The target is a DUF1127 domain-containing protein from Rhodobacterales.

Target sequence: MAHYTDISRTAGTGLISVVRNMVEGIRLSFARQRAFTTTYNQLDALSDHELADIGLSRGDILDIARETAARI

Starting nanobody (VHH), numbered sequentially along the chain: QVQLVESGGGLVQAGDSLRLSCAASGRTFEDLHMGWFRQAPGKERERVASINRSGSSTDYADSVKGRFTISRDNAKRTLYLQMNTLKPEDTAVYYCAALDFDLNSYWGQGTQVTVSS

Here is the predicted structure of the unmutated complex.
């Protein structure tokens, strides 16, 4: 009887941790996609002159968005 | 909070090579997207080359492709521009530029490159 209680409590704790880690990984992936899209759209809306003023060209936008998302 | 200092400019003849350096201090160098810009007298500033934070992706203006190479050494906190087969049209002030993850931009004071025919 103590065996099933200990196993159930231990198994339940371990399973909850595994599920939580998988859910956190999925949430992080969505957050990164949102960060990518937001950054890309913000920079893409700038003119070529405005991009140059901050040290970018239009060819840099994709790399910036990818790197910003990956930092999340 | 990031200071950029260019060096390596000078007067050279057409066909010569020159290597520009940009030393960065302040924030973590690996967090900086970086590039080289130039401005010739009477012209607007133009992007010459750029490099992503890891160094895995580069981009070049059409006018310098095949002649110029951008690179970075994160351990030395230094950005480079190797300029080969220089032409009088490359005469300009060359600026190092950086962008951090918060989209703050930083610029160096510039280094003069003059290519005589």
């Amino acid at each position: 009887m103590a065996h099933y209680t200990d196993i159930s409590r231990t198994a339940g704790t371990g399973l909850i941790s595994v599920v939580r880690n998988m859910v956190e990984g999925i949430r992080l992936s969505f957050a990164r996609q949102r960060a990518f899209t937001t950054t890309y759209n913000q920079l893409d809306a700038l003119s070529d002159h405005e991009l140059a003023d901050i040290g970018l060209s239009r060819g840099d936008i994709l790399d910036i968005a990818r790197e910003t998302a990956a930092r999340i | 909070q990031v200071q950029l200092v260019e060096s390596g400019g000078g007067l050279v003849q057409a066909g010569d090579s020159l290597r520009l350096s940009c030393a960065a201090s302040g924030r973590t160098f690996e967090d900086l997207h970086m590039g080289w810009f130039r401005q010739a007298p009477g012209k607007e500033r133009e992007r010459v080359a750029s490099i992503n934070r890891s160094g895995s992706s580069t981009d070049y203006a059409d006018s310098v492709k095949g002649r110029f190479t951008i690179s970075r050494d994160n351990a030395k906190r230094t950005l480079y521009l190797q300029m080969n087969t220089l032409k009088p049209e490359d005469t300009a002030v060359y600026y190092c530029a950086a962008l951090d993850f918060d989209l703050n931009s930083y610029w160096g004071q510039g280094t003069q490159v003059t290519v005589s025919s």

All complexes described here are modelled, and the binding outcomes drawn from them are predictions, not measurements.

The first mutant, D59→L, replaces a binder aspartate in CDR2 that lies near the similarly charged target D60. It is predicted to bind better than the starting design and becomes the current lead. The leucine rests against target G59 and D60, so the gain probably reflects the exchange of charge repulsion for a packing contact.

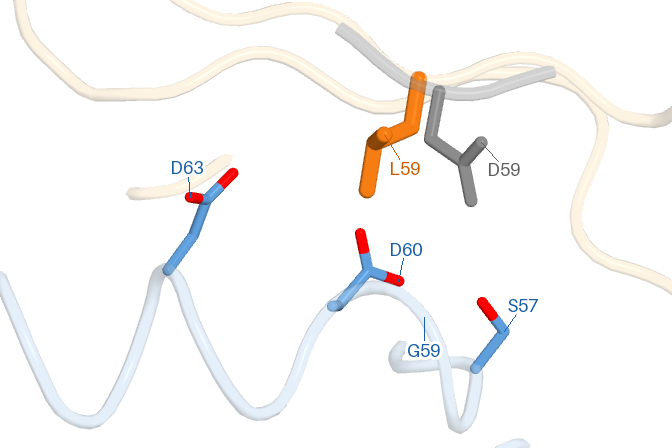
D59→L with the old side chain in gray, the new one in orange, and target S57, G59, D60 and D63 in blue. These views use one predicted model apiece and draw its polar contacts as dashes; the text follows the consensus of the predictions, so the two can differ.

In CDR1, H33→N changes a histidine that lies against target I64. The mutant ranks lower than the current lead. Asparagine still reaches I64, but may cover this hydrophobic side chain less well than the larger histidine ring.

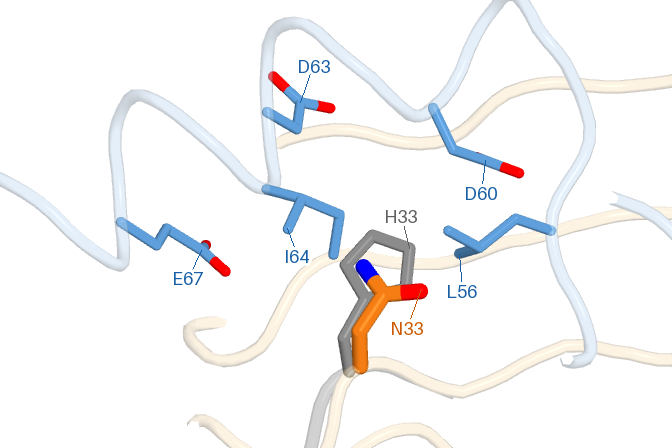
H33→N among target L56, D60, D63, I64 and E67.

H33→V/S50→H/F101→E alters the same histidine, a CDR2 serine hydrogen-bonded to target D60, and a CDR3 phenylalanine lying against target E67 and R71. The combination scores far below the current lead. No reliable bound arrangement emerges. Crowding at position 50 and a new negative charge near target E67 are plausible causes, but cannot be separated.

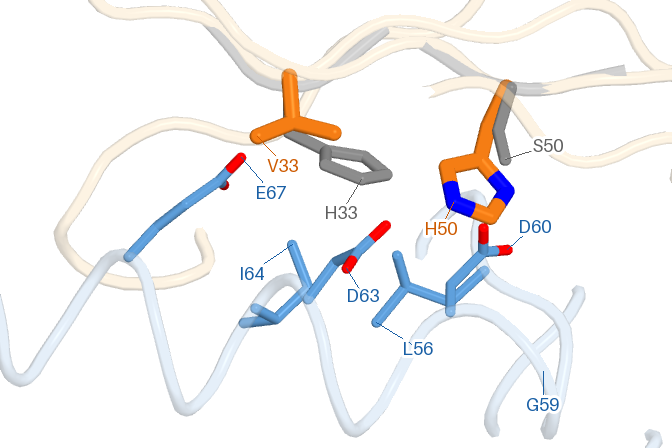
H33→V/S50→H overlaid on the earlier pose, near target L56, D60, D63 and I64.

S57→T/L59→V/F101→L makes three conservative swaps. Binder S57 in CDR2 hydrogen-bonds to target D63, while L59 contacts target G59 and D60, and F101 contacts target E67 and R71. Together the swaps are predicted to impair binding severely. The complex is too uncertain to show why, although threonine and valine both branch close to the backbone and might fit CDR2 poorly.

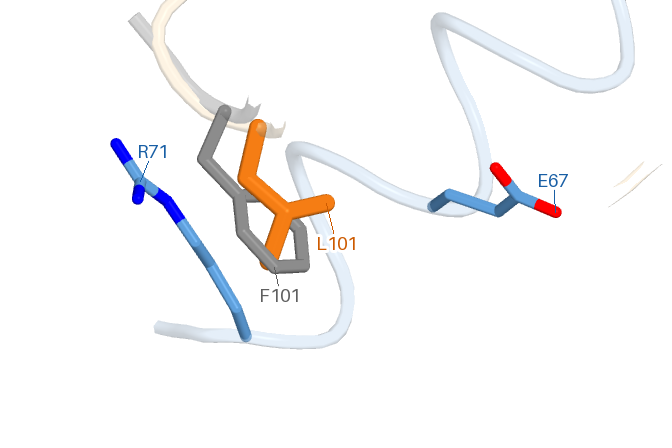
The F101→L swap of this mutant, with target E67 and R71.

R53→S/L59→D/S105→I replaces the CDR2 arginine salt-bridged to target E67, the leucine beside target G59 and D60, and a CDR3 serine touching target I54. By the score it is greatly inferior, and its placement on the target is unresolved. Removing a positive charge and restoring a negative one probably suits this acidic surface poorly.

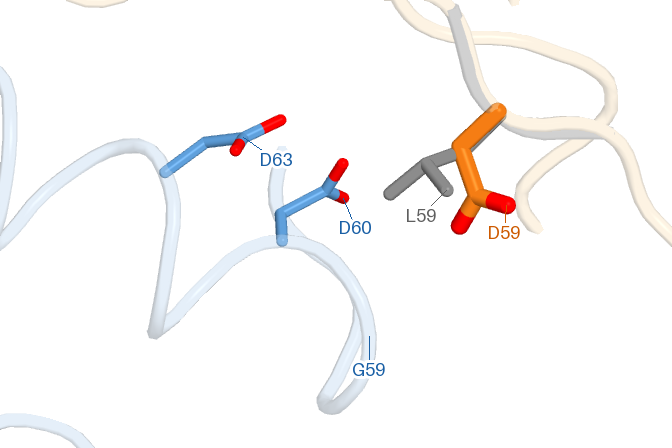
L59→D superimposed on the earlier pose, with target G59, D60 and D63.

In S50→I/L59→W/A97→D, two binder residues that contact target D60 change along with an alanine at the base of CDR3 that only grazes target G55. This mutant ranks far lower than the current lead and gives no dependable model of its contacts. All three side chains grow, so crowding is a reasonable guess.

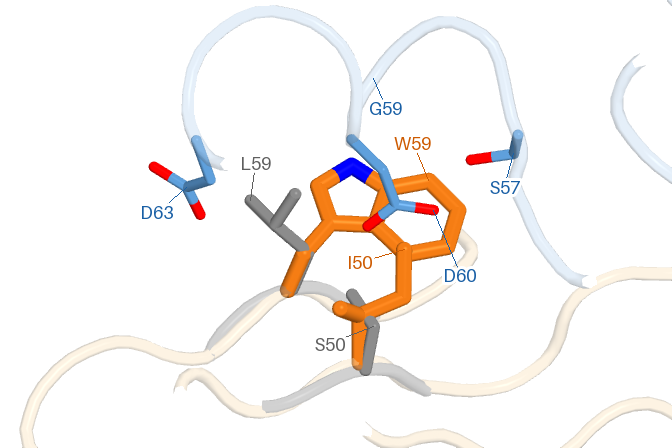
S50→I/L59→W placed on the earlier pose, with target S57, G59, D60 and D63.

F101→L, now on its own, removes the aromatic ring lying against target E67 and R71. The mutant is predicted to bind worse. Leucine keeps both contacts and binder H33 gains a hydrogen bond to target D60, but binder R53 loses its salt bridge to E67. A broad ring may support this charged patch better than an aliphatic side chain.

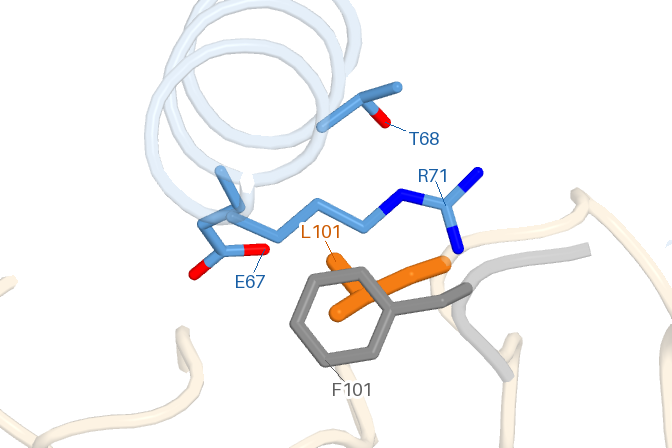
F101→L alone, beside target E67, T68 and R71.

L99→V shortens a CDR3 residue in contact with target L56. It scores above the current lead and is carried forward together with L59. Valine retains the L56 contact, and binder L103 now meets target L43. The smaller side chain may let CDR3 settle so that these two leucines can pack.

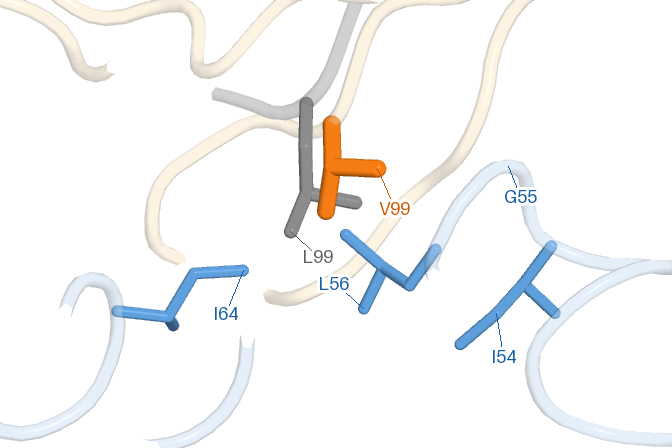
L99→V with target I54, G55, L56 and I64.

S105→G removes the CDR3 side chain that rests on target I54. Predicted binding is essentially unchanged, and the swap is not kept. Glycine makes only marginal contact with I54, which suggests that the polar serine contributes little against this hydrophobic residue.

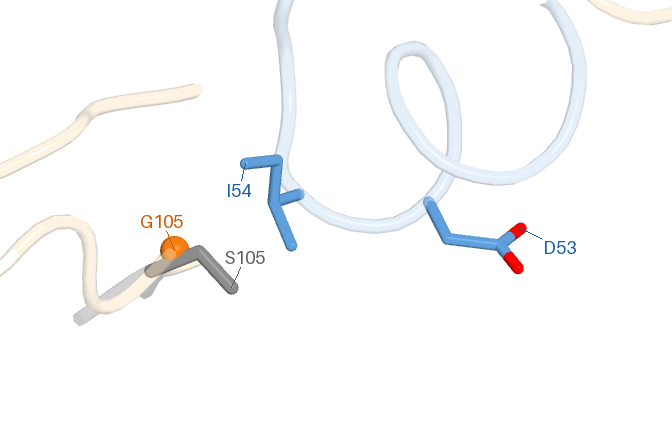
S105→G next to target D53 and I54.

F101→W enlarges a ring that, in the current lead, contacts target E67, T68 and R71. The two designs rank about equally, so the lead stands. Tryptophan keeps E67 and R71 but not T68, and binder L103 loses its contact with target L43. Either aromatic residue appears adequate here.

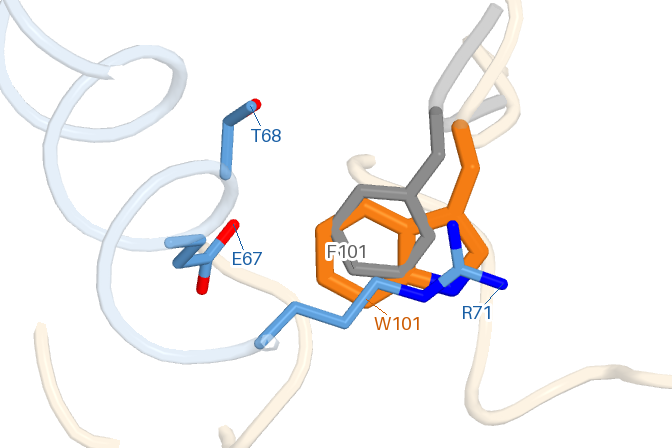
F101→W against target E67, T68 and R71.

S57→R replaces the binder serine hydrogen-bonded to target D63. The mutant scores about level with the current lead and is set aside. Arginine packs against D63 and forms a salt bridge with it, but also approaches the positive target R66, while binder N52 loses its packing against target E67. These effects may cancel.

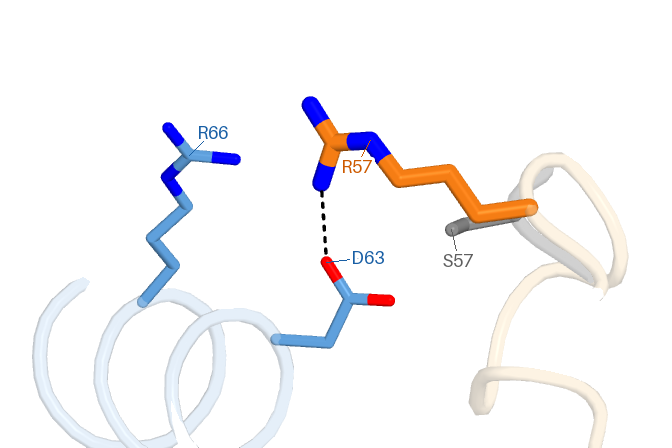
Binder S57→R with target D63 and R66.

L59→K/F101→W/S105→G changes the leucine on target G59 and D60, the phenylalanine on target E67, T68 and R71, and the serine on target I54. This mutant is superior by the score and becomes the current lead. K59 forms a salt bridge with target D63, W101 lies against E67 and R71, G105 skims I54, and binder V99 gains contact with target G55. Since the other two swaps are neutral singly, a lysine facing an acidic patch is the likeliest explanation. It is not tested alone, however, and the three may act jointly.

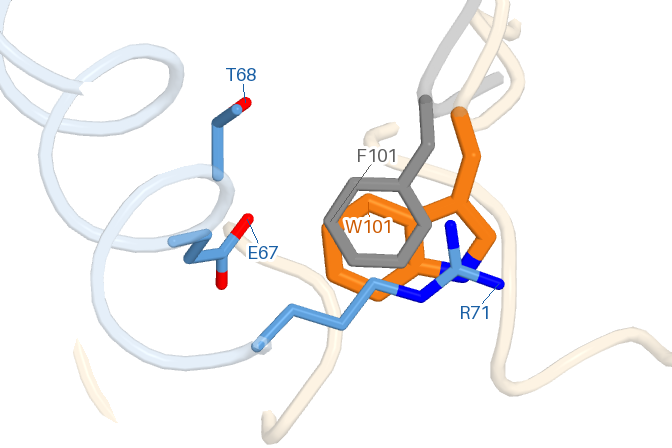
The F101→W swap of the triple mutant, with target E67, T68 and R71.

S50→L/S57→G/L103→S replaces the serines hydrogen-bonded to target D60 and D63, along with the CDR3 leucine on target L43. It is predicted to bind much worse, and no trustworthy pose is found. The loss could stem from the missing hydroxyl groups, the bulk at position 50 or reduced hydrophobic contact.

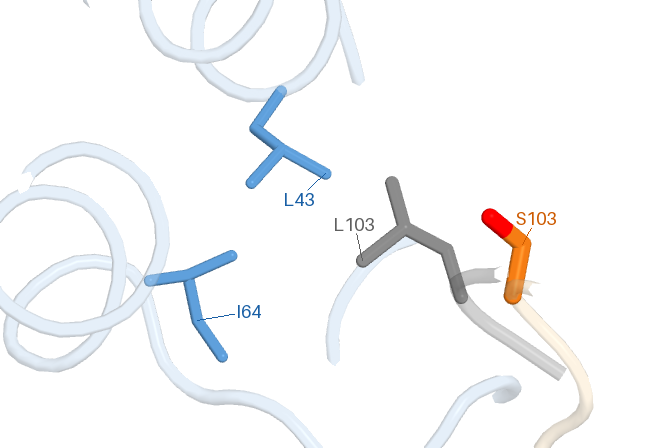
L103→S overlaid on the earlier pose, with target L43 and I64.

A98→I enlarges a CDR3 alanine that only brushes target I54. The mutant falls far below the current lead in score and cannot be placed with confidence. So slight a contact does not explain the result; isoleucine may instead disturb the base of the binder's own loop.

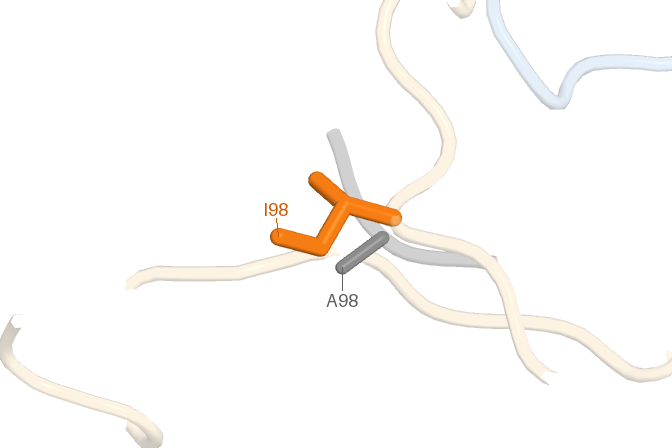
A98→I on the earlier pose, with no target residue near enough to be drawn.

L103→K puts a charged residue in place of the leucine touching target L43. The ranking hardly moves, and leucine is retained. Lysine lies loosely near target T39, L43, I54, I64 and T68, which suggests that close packing on L43 is dispensable in this design.

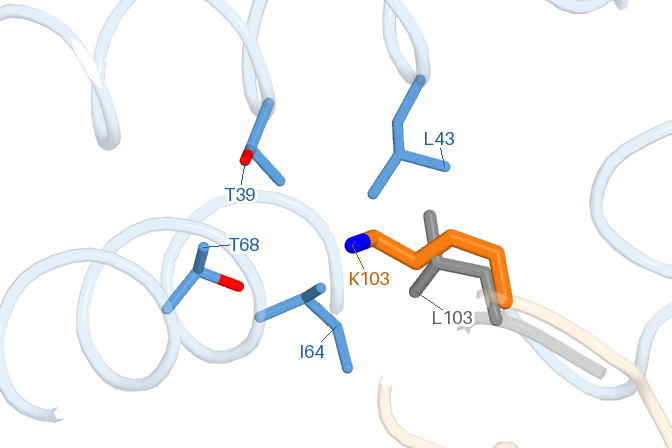
L103→K among target T39, L43, I64 and T68.

S50→I, as a single swap, replaces the serine that hydrogen-bonds to target D60. It is predicted to impair binding greatly, leaving the bound geometry undetermined. A branched, nonpolar side chain probably crowds the aspartate while offering it no polar partner.

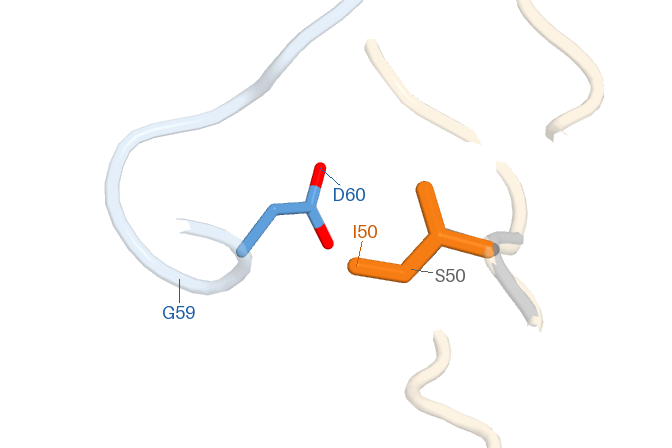
S50→I superimposed on the earlier pose, beside target G59 and D60.

S50→N/A98→L/V99→W changes that serine, the alanine near target I54, and the valine on target G55 and L56. The mutant ranks far lower, with no credible pose from which to read contacts. Excess bulk is a likely cause, given the single isoleucine swaps at positions 50 and 98, but no one swap can be blamed.

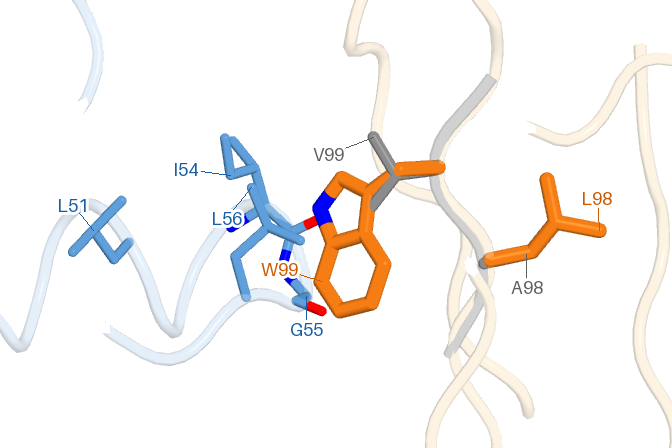
A98→L/V99→W placed on the earlier pose, with target L51, I54, G55 and L56.

S50→R exchanges the hydroxyl bonded to target D60 for a long, positive side chain. The mutant is far inferior by the score. Arginine nevertheless forms salt bridges with target D60 and D63, binder K59 bonds to the backbone of target G59, and binder W107 packs against target D53. Meanwhile binder F37, S57 and V99 lose interactions with target A52, D63 and G55, respectively. Accommodating arginine seems to shift the interface at a cost that complementary charge does not repay.

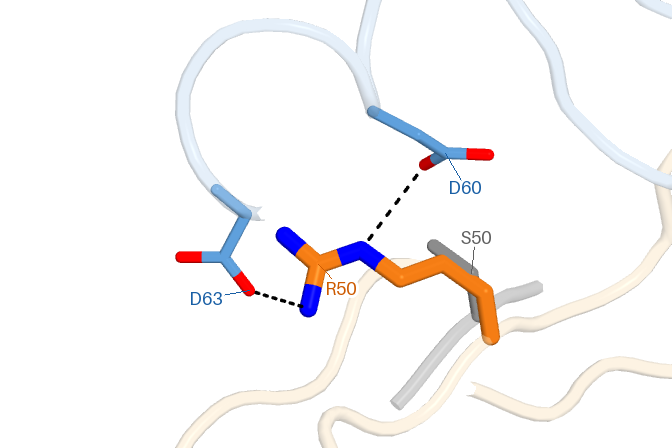
S50→R with target D60 and D63.

H33→Y/S50→A/A98→S alters the histidine now lying on target L56, D60 and I64, the serine bonded to D60, and the alanine near target I54. It is predicted to bind about as well as the current lead, which stays in place. A50 scarcely reaches D60, but Y33 hydrogen-bonds to it, keeps the histidine's contacts and adds target D63. S98 remains peripheral, and binder V99 loses contact with target G55. Tyrosine may compensate for the lost serine bond, or small size at position 50 may matter more than the bond itself.

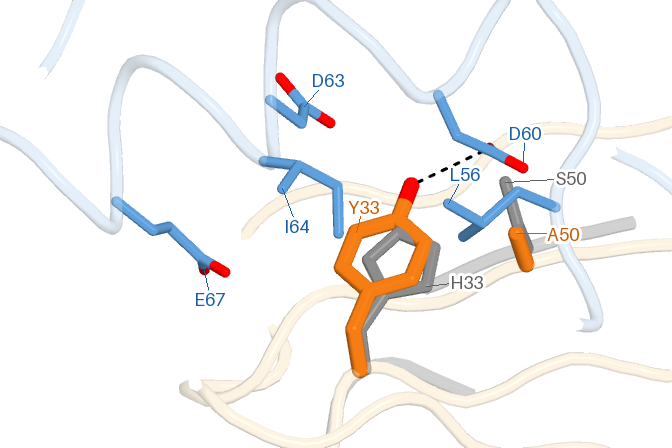
H33→Y/S50→A with target L56, D60, D63, I64 and E67.

The best design overall is D59→K/L99→V/F101→W/S105→G relative to the starting nanobody. It is predicted to bind far better than the start, and its interface is modelled with moderate confidence.

Final sequence: QVQLVESGGGLVQAGDSLRLSCAASGRTFEDLHMGWFRQAPGKERERVASINRSGSSTKYADSVKGRFTISRDNAKRTLYLQMNTLKPEDTAVYYCAAVDWDLNGYWGQGTQVTVSS

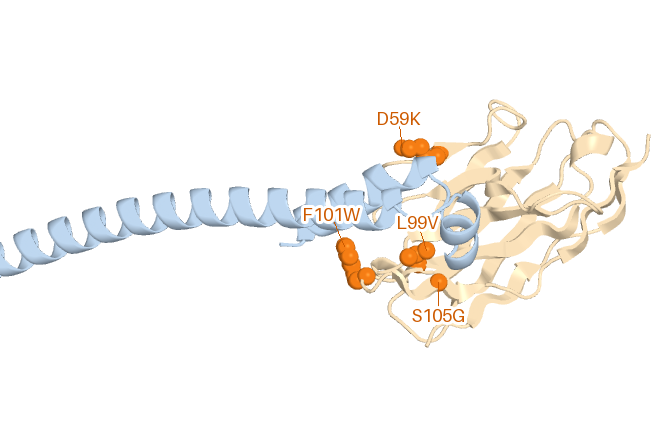
The final complex, with the target in pale blue, the binder in pale orange, and side chains that differ from the start as orange spheres.

The predictions favor a binder that meets the target's acidic helical face, formed by D60, D63 and E67, with positive and hydrogen-bonding side chains. Binder R47, K59 and R53 form the respective salt bridges, supported by hydrogen bonds from S50, S57 and N52. At position 59, leucine is preferred to aspartate, and lysine appears in the best combination. Rings are favored at position 33, against target I64, and at position 101, where phenylalanine or tryptophan covers target E67 and R71. The target loop at G55 and L56 is met by a compact hydrophobic residue at 99, with valine preferred to leucine, and by framework F37 and W107, which are never varied.

Binder positions 103 and 105 tolerate lysine and glycine, respectively, and 57 tolerates arginine. The predictions chiefly argue against negative charge facing the acidic helix, loss of the rings at 33 and 101, and large side chains at 50 or 98. Those two positions fare best with serine or alanine, even where a larger residue offers additional salt bridges.